# Nanobody variants against a bacterial aldolase

The target was bacterial 2-dehydro-3-deoxyphosphogluconate aldolase, an enzyme of the Entner–Doudoroff pathway. The site was a mostly helical surface with adjoining loops, and the binder was a 126-residue nanobody. All structures and binding effects were computed rather than measured, so they may be mistaken.

Target sequence: MKSIDRVFPTGLCGVIRTDDADAAFQACLAAIEGGIGTIEVTTTVPSWYEIVRGLIGTTLGKIPIGVGTVWDPGAVGDAKEAGADFIVTPVLLPEVADACRKEDVLCVLGALTPTEIYHARLAGANLVKIFPVGPVGGPDYIKSLLGPMGGVPLWASGGVEIEQIPAYLRLGVKAVGLTGALFPAEALARRDMEAVRERAARAADAAAAARGD

Starting nanobody: EVQLVESGGGVVQPGGSLRLSCAASGFTFSDFVMYWYRQAAGIERELIASILKRNRGLYVDSVKGRFTISRDNSENTMYLQMNSLRAEDTGLYYCARPKSPSSTRAVPTDDDLAYWGQGTLVTVSS

Co-folded model of the target and the binder:
């Protein structure tokens, strides 16, 4: 099992959710080319197993790849076999955390409230994905959580704009998840991979500026 | 007809440098991720570097920091700059293209790659 810092070396994760497998694969490569350091492929993407394998192979295992939207503990074994570095659940699922422990794969459990975060840690989550952060107040919500829960490794996702990346990272979250800000539905529909690469570059620049790079 | 032609191999002293080229024709070069492989005598070909469509290079650990992969899409050519060469780098160097832009979904192996160059020989000896 890789450490959190090795899985999220830039603090950014591109989260691909689409019903077009070829667009998903090409968009992930474009995001990587633009500087996104980590990818989550959701199980809602057709052929996600092959996409994960292909991304790992194409990038020589040098880009961390995870599988998200994992409801079923049985998918953890499949994701590990594909070479996934981490698992993400959409909600608090202790049985998926148990499977991650058995397979020795980094476990990210979804949560929103302090009580859910507490229980995600009790279930064995290595990292807690706070989702959706935008609708509940964005960086201010994370800041409020960190008052009583400052020792919990957090991932902020859901409604994150590229311009907000520095605010989240300066609060000390381990990862910021990007969906529509990185992978706009219109760009995917048109196969506009240059638009994805350009957005990835803007996101990477924002993250580097927050780290002082 | 898809063609890949490697050049730039030769004999070099340990610590020396060589620059390999892979000239591509018969397809839209800029649409493809491309690869460099090498094969030492008696060993299977090994993947050593990949290059994404917009010039992002990725490397296995044994060559990282010494080798630089690059591409010039306007010249339909991929390059491998090899510095600080070692005896272990001796071998036949191949460029390779996947079957299609989409066929990169699987880990690239001989079965997943449709097109190979003829190879260019690199010999590192004193």
């Amino acid at each position: 099992m890789k450490s959190i810092d090795r899985v999220f070396p830039t603090g950014l994760c591109g989260v691909i959710r689409t019903d077009d497998a070829d667009a998903a694969f090409q968009a992930c490569l474009a995001a990587i080319e633009g500087g996104i350091g980590t990818i989550e492929v959701t199980t809602t993407v057709p052929s996600w197993y092959e996409i994960v394998r292909g991304l790992i192979g194409t990038t020589l295992g040098k880009i961390p790849i995870g599988v998200g939207t994992v409801w079923d503990p049985g998918a953890v074994g499949d994701a590990k076999e594909a070479g996934a570095d981490f698992i993400v659940t959409p909600v608090l699922l202790p049985e998926v955390a148990d499977a991650c422990r058995k397979e020795d794969v980094l476990c990210v459990l979804g949560a929103l409230t302090p009580t859910e975060i507490y229980h995600a840690r009790l279930a064995g989550a290595n990292l807690v994905k706070i989702f959706p952060v935008g609708p509940v107040g964005g960086p201010d919500y994370i800041k409020s959580l960190l008052g009583p829960m400052g020792g919990v490794p957090l991932w902020a996702s859901g409604g994150v704009e590229i311009e907000q990346i520095p605010a989240y990272l300066r609060l000390g979250v381990k990862a910021v998840g990007l969906t529509g800000a990185l992978f706009p539905a219109e760009a995917l529909a048109r196969r506009d991979m240059e638009a994805v690469r350009e957005r990835a570059a803007r996101a990477a620049d924002a993250a580097a500026a927050a780290r002082g790079d | 007809e898809v063609q890949l032609v490697e050049s730039g191999g030769g004999v070099v002293q340990p610590g020396g440098s060589l620059r390999l080229s892979c000239a591509a024709s018969g397809f839209t070069f800029s649409d493809f991720v491309m690869y460099w492989y090498r094969q030492a005598a008696g060993i299977e070909r090994e993947l050593i570097a990949s290059i994404l469509k917009r010039n992002r290079g990725l490397y296995v650990d044994s060559v990282k920091g010494r080798f630089t992969i690059s591409r010039d899409n306007s010249e339909n050519t991929m390059y491998l700059q090899m510095n600080s060469l070692r005896a272990e780098d001796t071998g036949l160097y191949y460029c390779a293209r996947p079957k299609s832009p989409s066929s990169t979904r699987a880990v690239p192996t001989d079965d997943d790659l449709a097109y190979w160059g003829q190879g260019t020989l690199v010999t590192v000896s004193s």

Numbering runs sequentially along each chain, without an antibody scheme. Each variant was built on the best design so far, the current lead, and compared with it.

## Round 1: K53E

Due to K53E, the predicted interaction was severely undermined. In the binder's CDR2, Lys53 had hydrogen-bonded to target Gln26 and, through its backbone, to target Glu33. The variant could not be placed reliably, perhaps because the new carboxylate repelled Glu33.

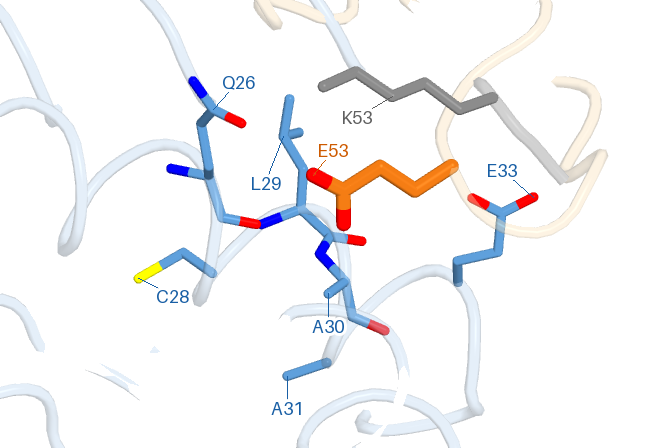
K53E near target Gln26 and Glu33, with the old side chain gray, the new one orange and target residues blue. Throughout, dashed lines are the polar contacts of just the one model drawn; the description keeps to bonds found in a majority of the models.

## Round 2: R54W

For the R54W variant, expected binding was far weaker than the current lead's. CDR2 Arg54 had formed a salt bridge with target Glu194, lain against Glu33 and Arg197, and bonded to Glu33 through its backbone. No convincing complex emerged with tryptophan, which is bulky and cannot supply that salt bridge.

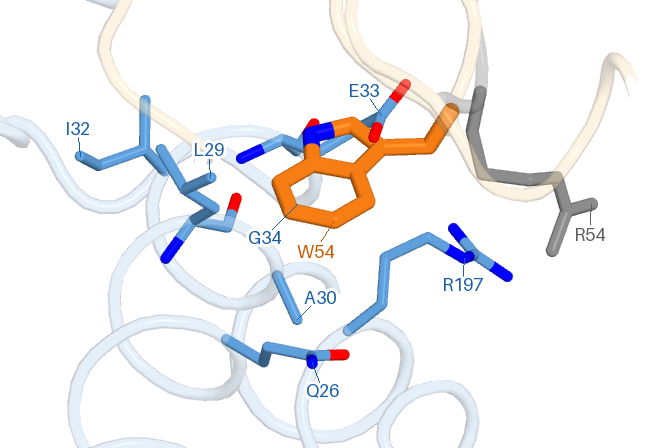
R54W beside target Ile32, Glu33 and Arg197.

## Round 3: K53T

K53T, when placed in the current lead, shifted predicted binding very favorably. Thr53 gave up the hydrogen bond to target Gln26, kept the backbone bond to Glu33 and gained one to Arg197. Elsewhere, binder Leu52, Ser102 and Thr104 picked up contacts with target Ile32, Gln26 and Glu50, respectively. A short, neutral hydroxyl side chain probably suited the neighborhood of Arg197 better than a long cation. K53T was carried forward.

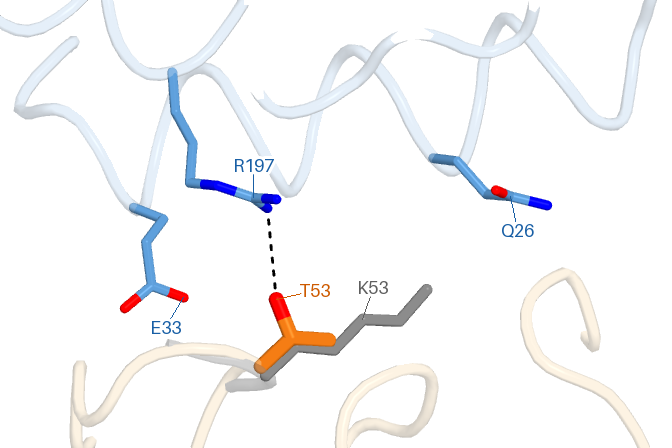
K53T with target Gln26, Glu33 and Arg197.

## Round 4: S102E

With S102E, the modelled interaction was greatly weakened. In CDR3, Ser102 had hydrogen-bonded to target Asp22 while resting against Asp22 and Gln26. Glutamate kept the packing but lost the bond, and setting one acid against another likely added to the cost.

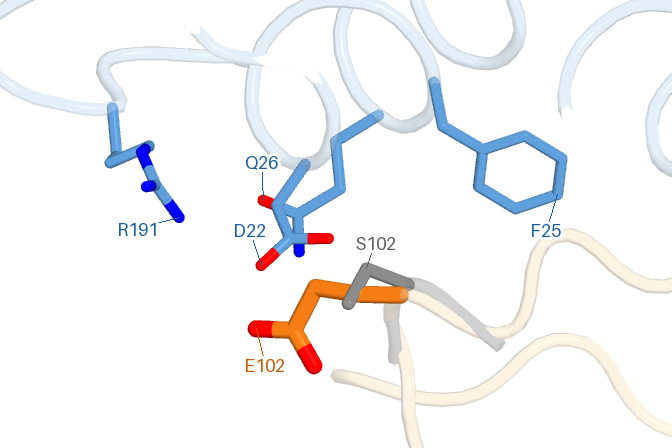
S102E near target Asp22, Phe25 and Gln26.

## Round 5: S50D

The S50D variant was expected to bind much more weakly than the current lead. CDR2 Ser50 had hydrogen-bonded to the backbone of target Thr58, and the variant had no dependable binding geometry. Aspartate normally cannot donate a hydrogen bond and is costly to bury, either of which might account for this.

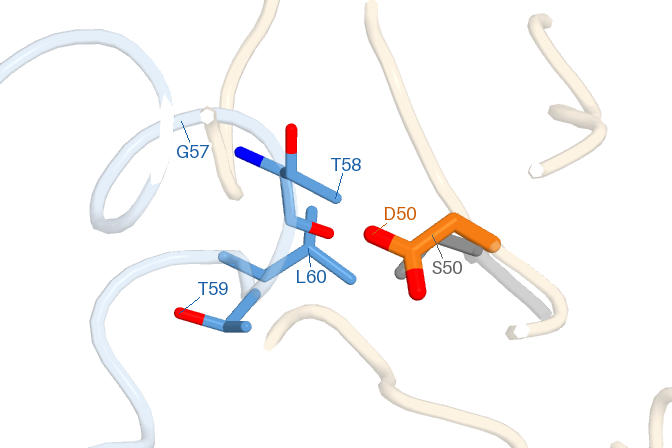
S50D beside target Gly57, Thr58, Thr59 and Leu60.

## Round 6: S103K

Introducing S103K into the current lead shifted computed binding sharply for the worse. CDR3 Ser103 had only grazed target Phe25, and lysine merely brushed target Asp22. These marginal contacts did not explain so large a loss.

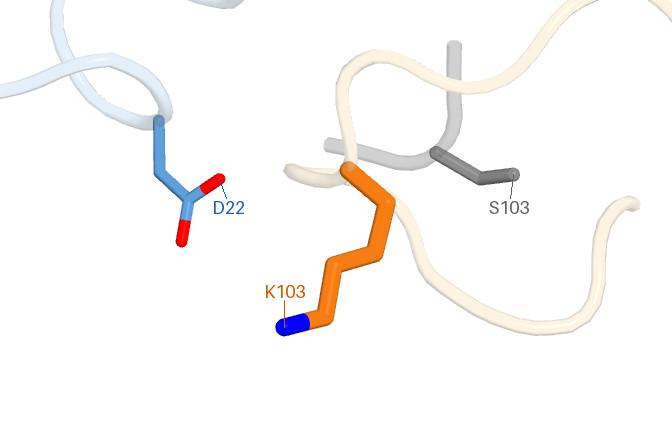
S103K with target Asp22.

## Round 7: L52R and R56I

Due to L52R and R56I together, the predicted interaction suffered badly. In CDR2, Leu52 had nestled against target Ile32 and Glu33, while Arg56 had hydrogen-bonded to the Ile32 backbone and engaged Glu33. The variant found no reliable placement. A charge against nonpolar Ile32 or the loss of arginine's hydrogen bond could have been responsible, but the mutations were not tested separately.

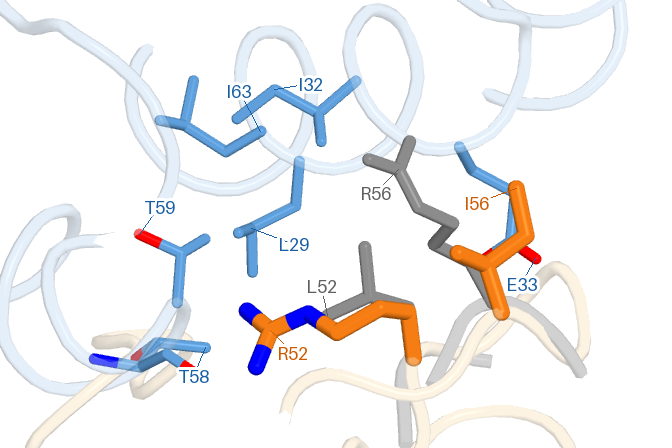
L52R and R56I near target Leu29, Ile32, Glu33 and Ile63.

## Round 8: R54N

For R54N, expected binding fell far below the current lead's. As with tryptophan, no trustworthy complex was obtained. Since both a large and a small neutral residue fared poorly, binder Arg54 probably mattered for its charge and its reach to target Glu194, despite the like charge of target Arg197 nearby.

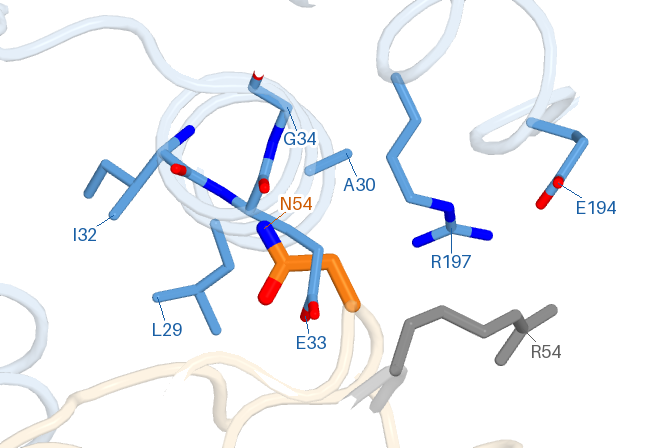
R54N with target Glu33, Glu194 and Arg197.

## Round 9: R56Y and V107K

R56Y and V107K, placed together in the current lead, shifted predicted binding very unfavorably. Binder Arg56 had bonded to the backbone of target Ile32, and CDR3 Val107 had lain over target Gly57, where the absent side chain permits a close approach. The variant's placement was uncertain. Both pairs that replaced Arg56 did badly, suggesting a role for it without isolating one.

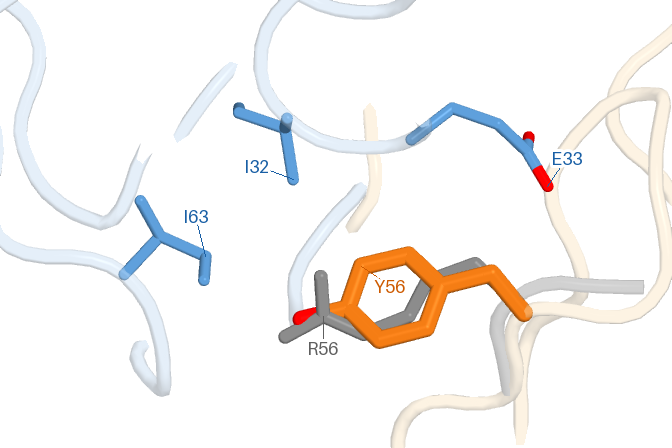
R56Y beside target Ile32, Glu33 and Ile63.

## Round 10: T104N

Owing to T104N, the modelled interaction was undermined. CDR3 Thr104 had sat against target Phe25, Glu50 and Ile51. Asparagine lost that packing and showed only a main-chain hydrogen bond to the backbone of target Gly54. Its polar amide seemed a poor match for this largely hydrophobic patch.

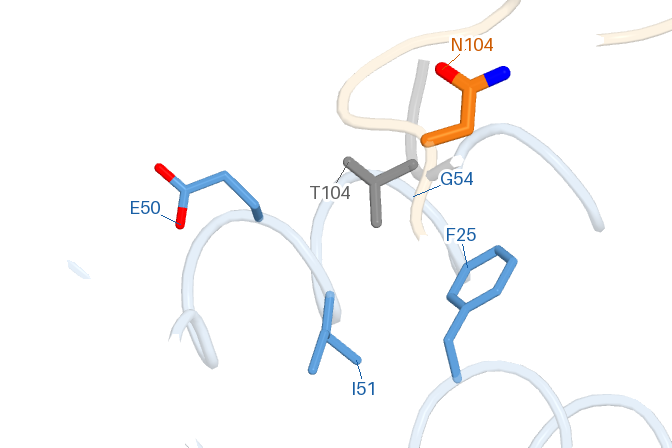
T104N among target Phe25, Glu50, Ile51 and Gly54.

## Round 11: N55W and T104Y

For the variant with N55W and T104Y, expected binding was stronger than the current lead's. In CDR2, Trp55 kept asparagine's backbone bond to target Glu33 and also packed against that residue. Binder Tyr104 retained target Phe25, Glu50 and Ile51 and extended to Ala21 and Ser47, while binder Val60 gained contact with target Leu60. The broad rings plausibly covered more surface, though neither alone could be credited. Both mutations were carried forward.

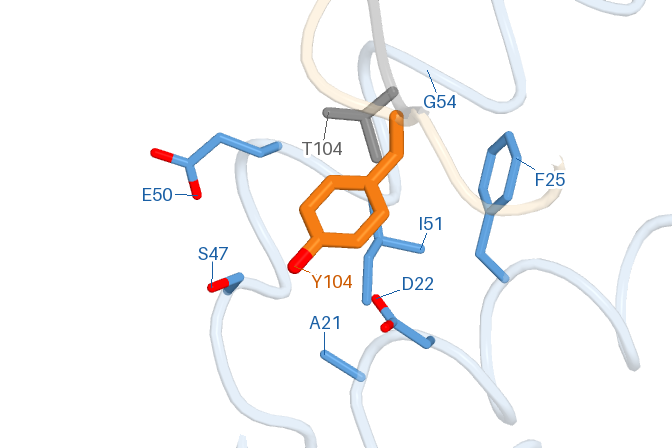
T104Y among target Ala21, Phe25, Ser47, Glu50 and Ile51.

## Round 12: Y104L

Y104L, when placed in the current lead, shifted computed binding unfavorably. Leucine still touched target Phe25, Glu50 and Ile51 but fell short of Ala21 and Ser47. Hydrophobicity alone apparently could not substitute for tyrosine's reach.

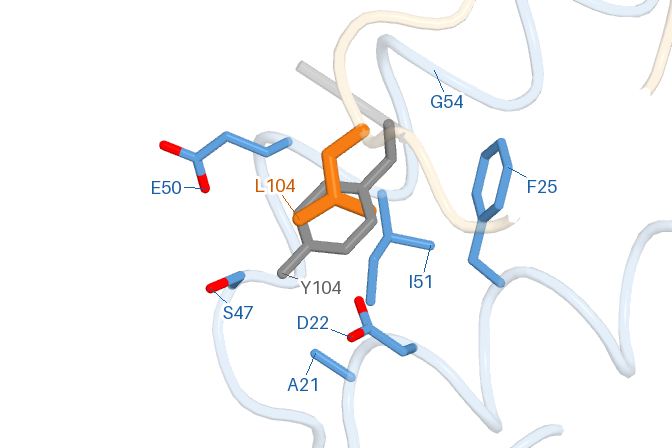
Y104L with target Ala21, Phe25, Ser47, Glu50 and Ile51.

## Round 13: W55Y

Due to W55Y, the predicted interaction was weakened. Tyrosine preserved the backbone bond to target Glu33 but no longer packed against it, and binder Leu52 lost contact with target Ile32. The larger indole may have both covered Glu33 and helped seat CDR2.

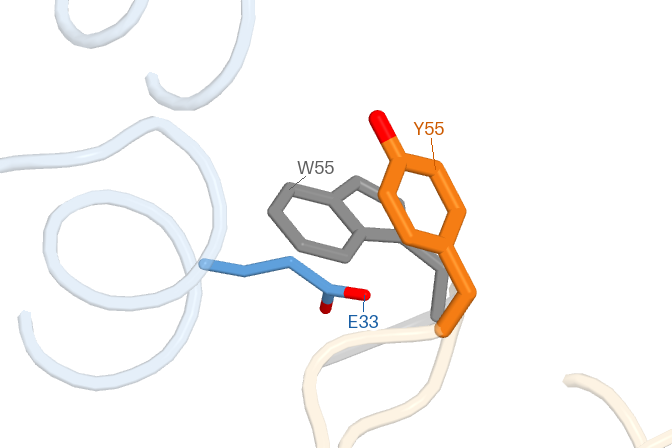
W55Y beside target Glu33.

## Round 14: S50W and S102R

The variant with S50W and S102R was expected to bind far more weakly than the current lead. Binder Ser50 had bonded to the backbone of target Thr58, and binder Ser102 had rested on target Asp22 and Gln26. No credible arrangement emerged. Both positions may have had little room, consistent with the earlier acidic substitutions, but the loss could not be apportioned.

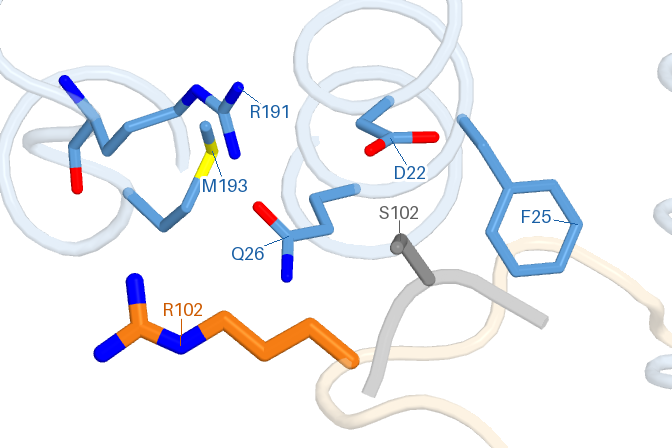
S102R near target Asp22, Gln26 and Arg191.

## Round 15: L58F

Putting L58F into the current lead shifted predicted binding favorably. CDR2 Leu58 had contacted target Thr59 and Ile63, and phenylalanine added Leu60 and Lys62, although binder Val60 lost its contact with target Leu60. The flat ring probably fitted the loop's nonpolar surface better, including the aliphatic stem of Lys62. L58F was kept.

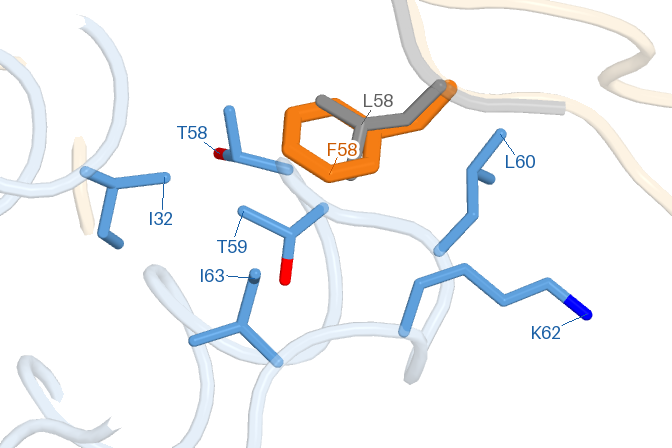
L58F with target Thr59, Leu60, Lys62 and Ile63.

## The resulting design

The best design overall carried K53T, N55W, L58F and T104Y. It was predicted to bind far better than the start, with a confidently modelled interface.

Final nanobody: EVQLVESGGGVVQPGGSLRLSCAASGFTFSDFVMYWYRQAAGIERELIASILTRWRGFYVDSVKGRFTISRDNSENTMYLQMNSLRAEDTGLYYCARPKSPSSYRAVPTDDDLAYWGQGTLVTVSS

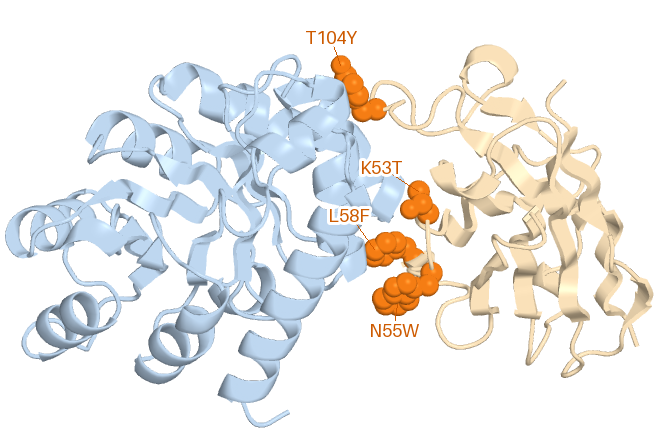
The whole complex, with the target pale blue, the binder pale orange and side chains that differ from the start as orange spheres.

## What this target wants from a binder

The predictions favored a CDR2 gathered around target Glu33, held largely by the binder's backbone hydrogen bonds. The preferred side chains were threonine at 53 to bond with target Arg197, arginine at 54 to pair with target Glu194, and tryptophan at 55 to cover Glu33. Binder Leu52 and Arg56 engaged target Ile32 and seemed worth keeping, though they were changed only in double mutants.

On either side, the models favored aromatic rings: binder Phe58 against the target stretch from Thr59 to Ile63, and binder Tyr104 across the patch around target Phe25 and Ile51. Small serines were preferred at binder positions 50 and 102, facing the target's Thr58 backbone and Asp22.

The predictions argued against acids at binder positions 50, 53 and 102, neutral replacements for Arg54, smaller side chains at 55 and 104, and, for reasons the contacts left open, lysine at 103.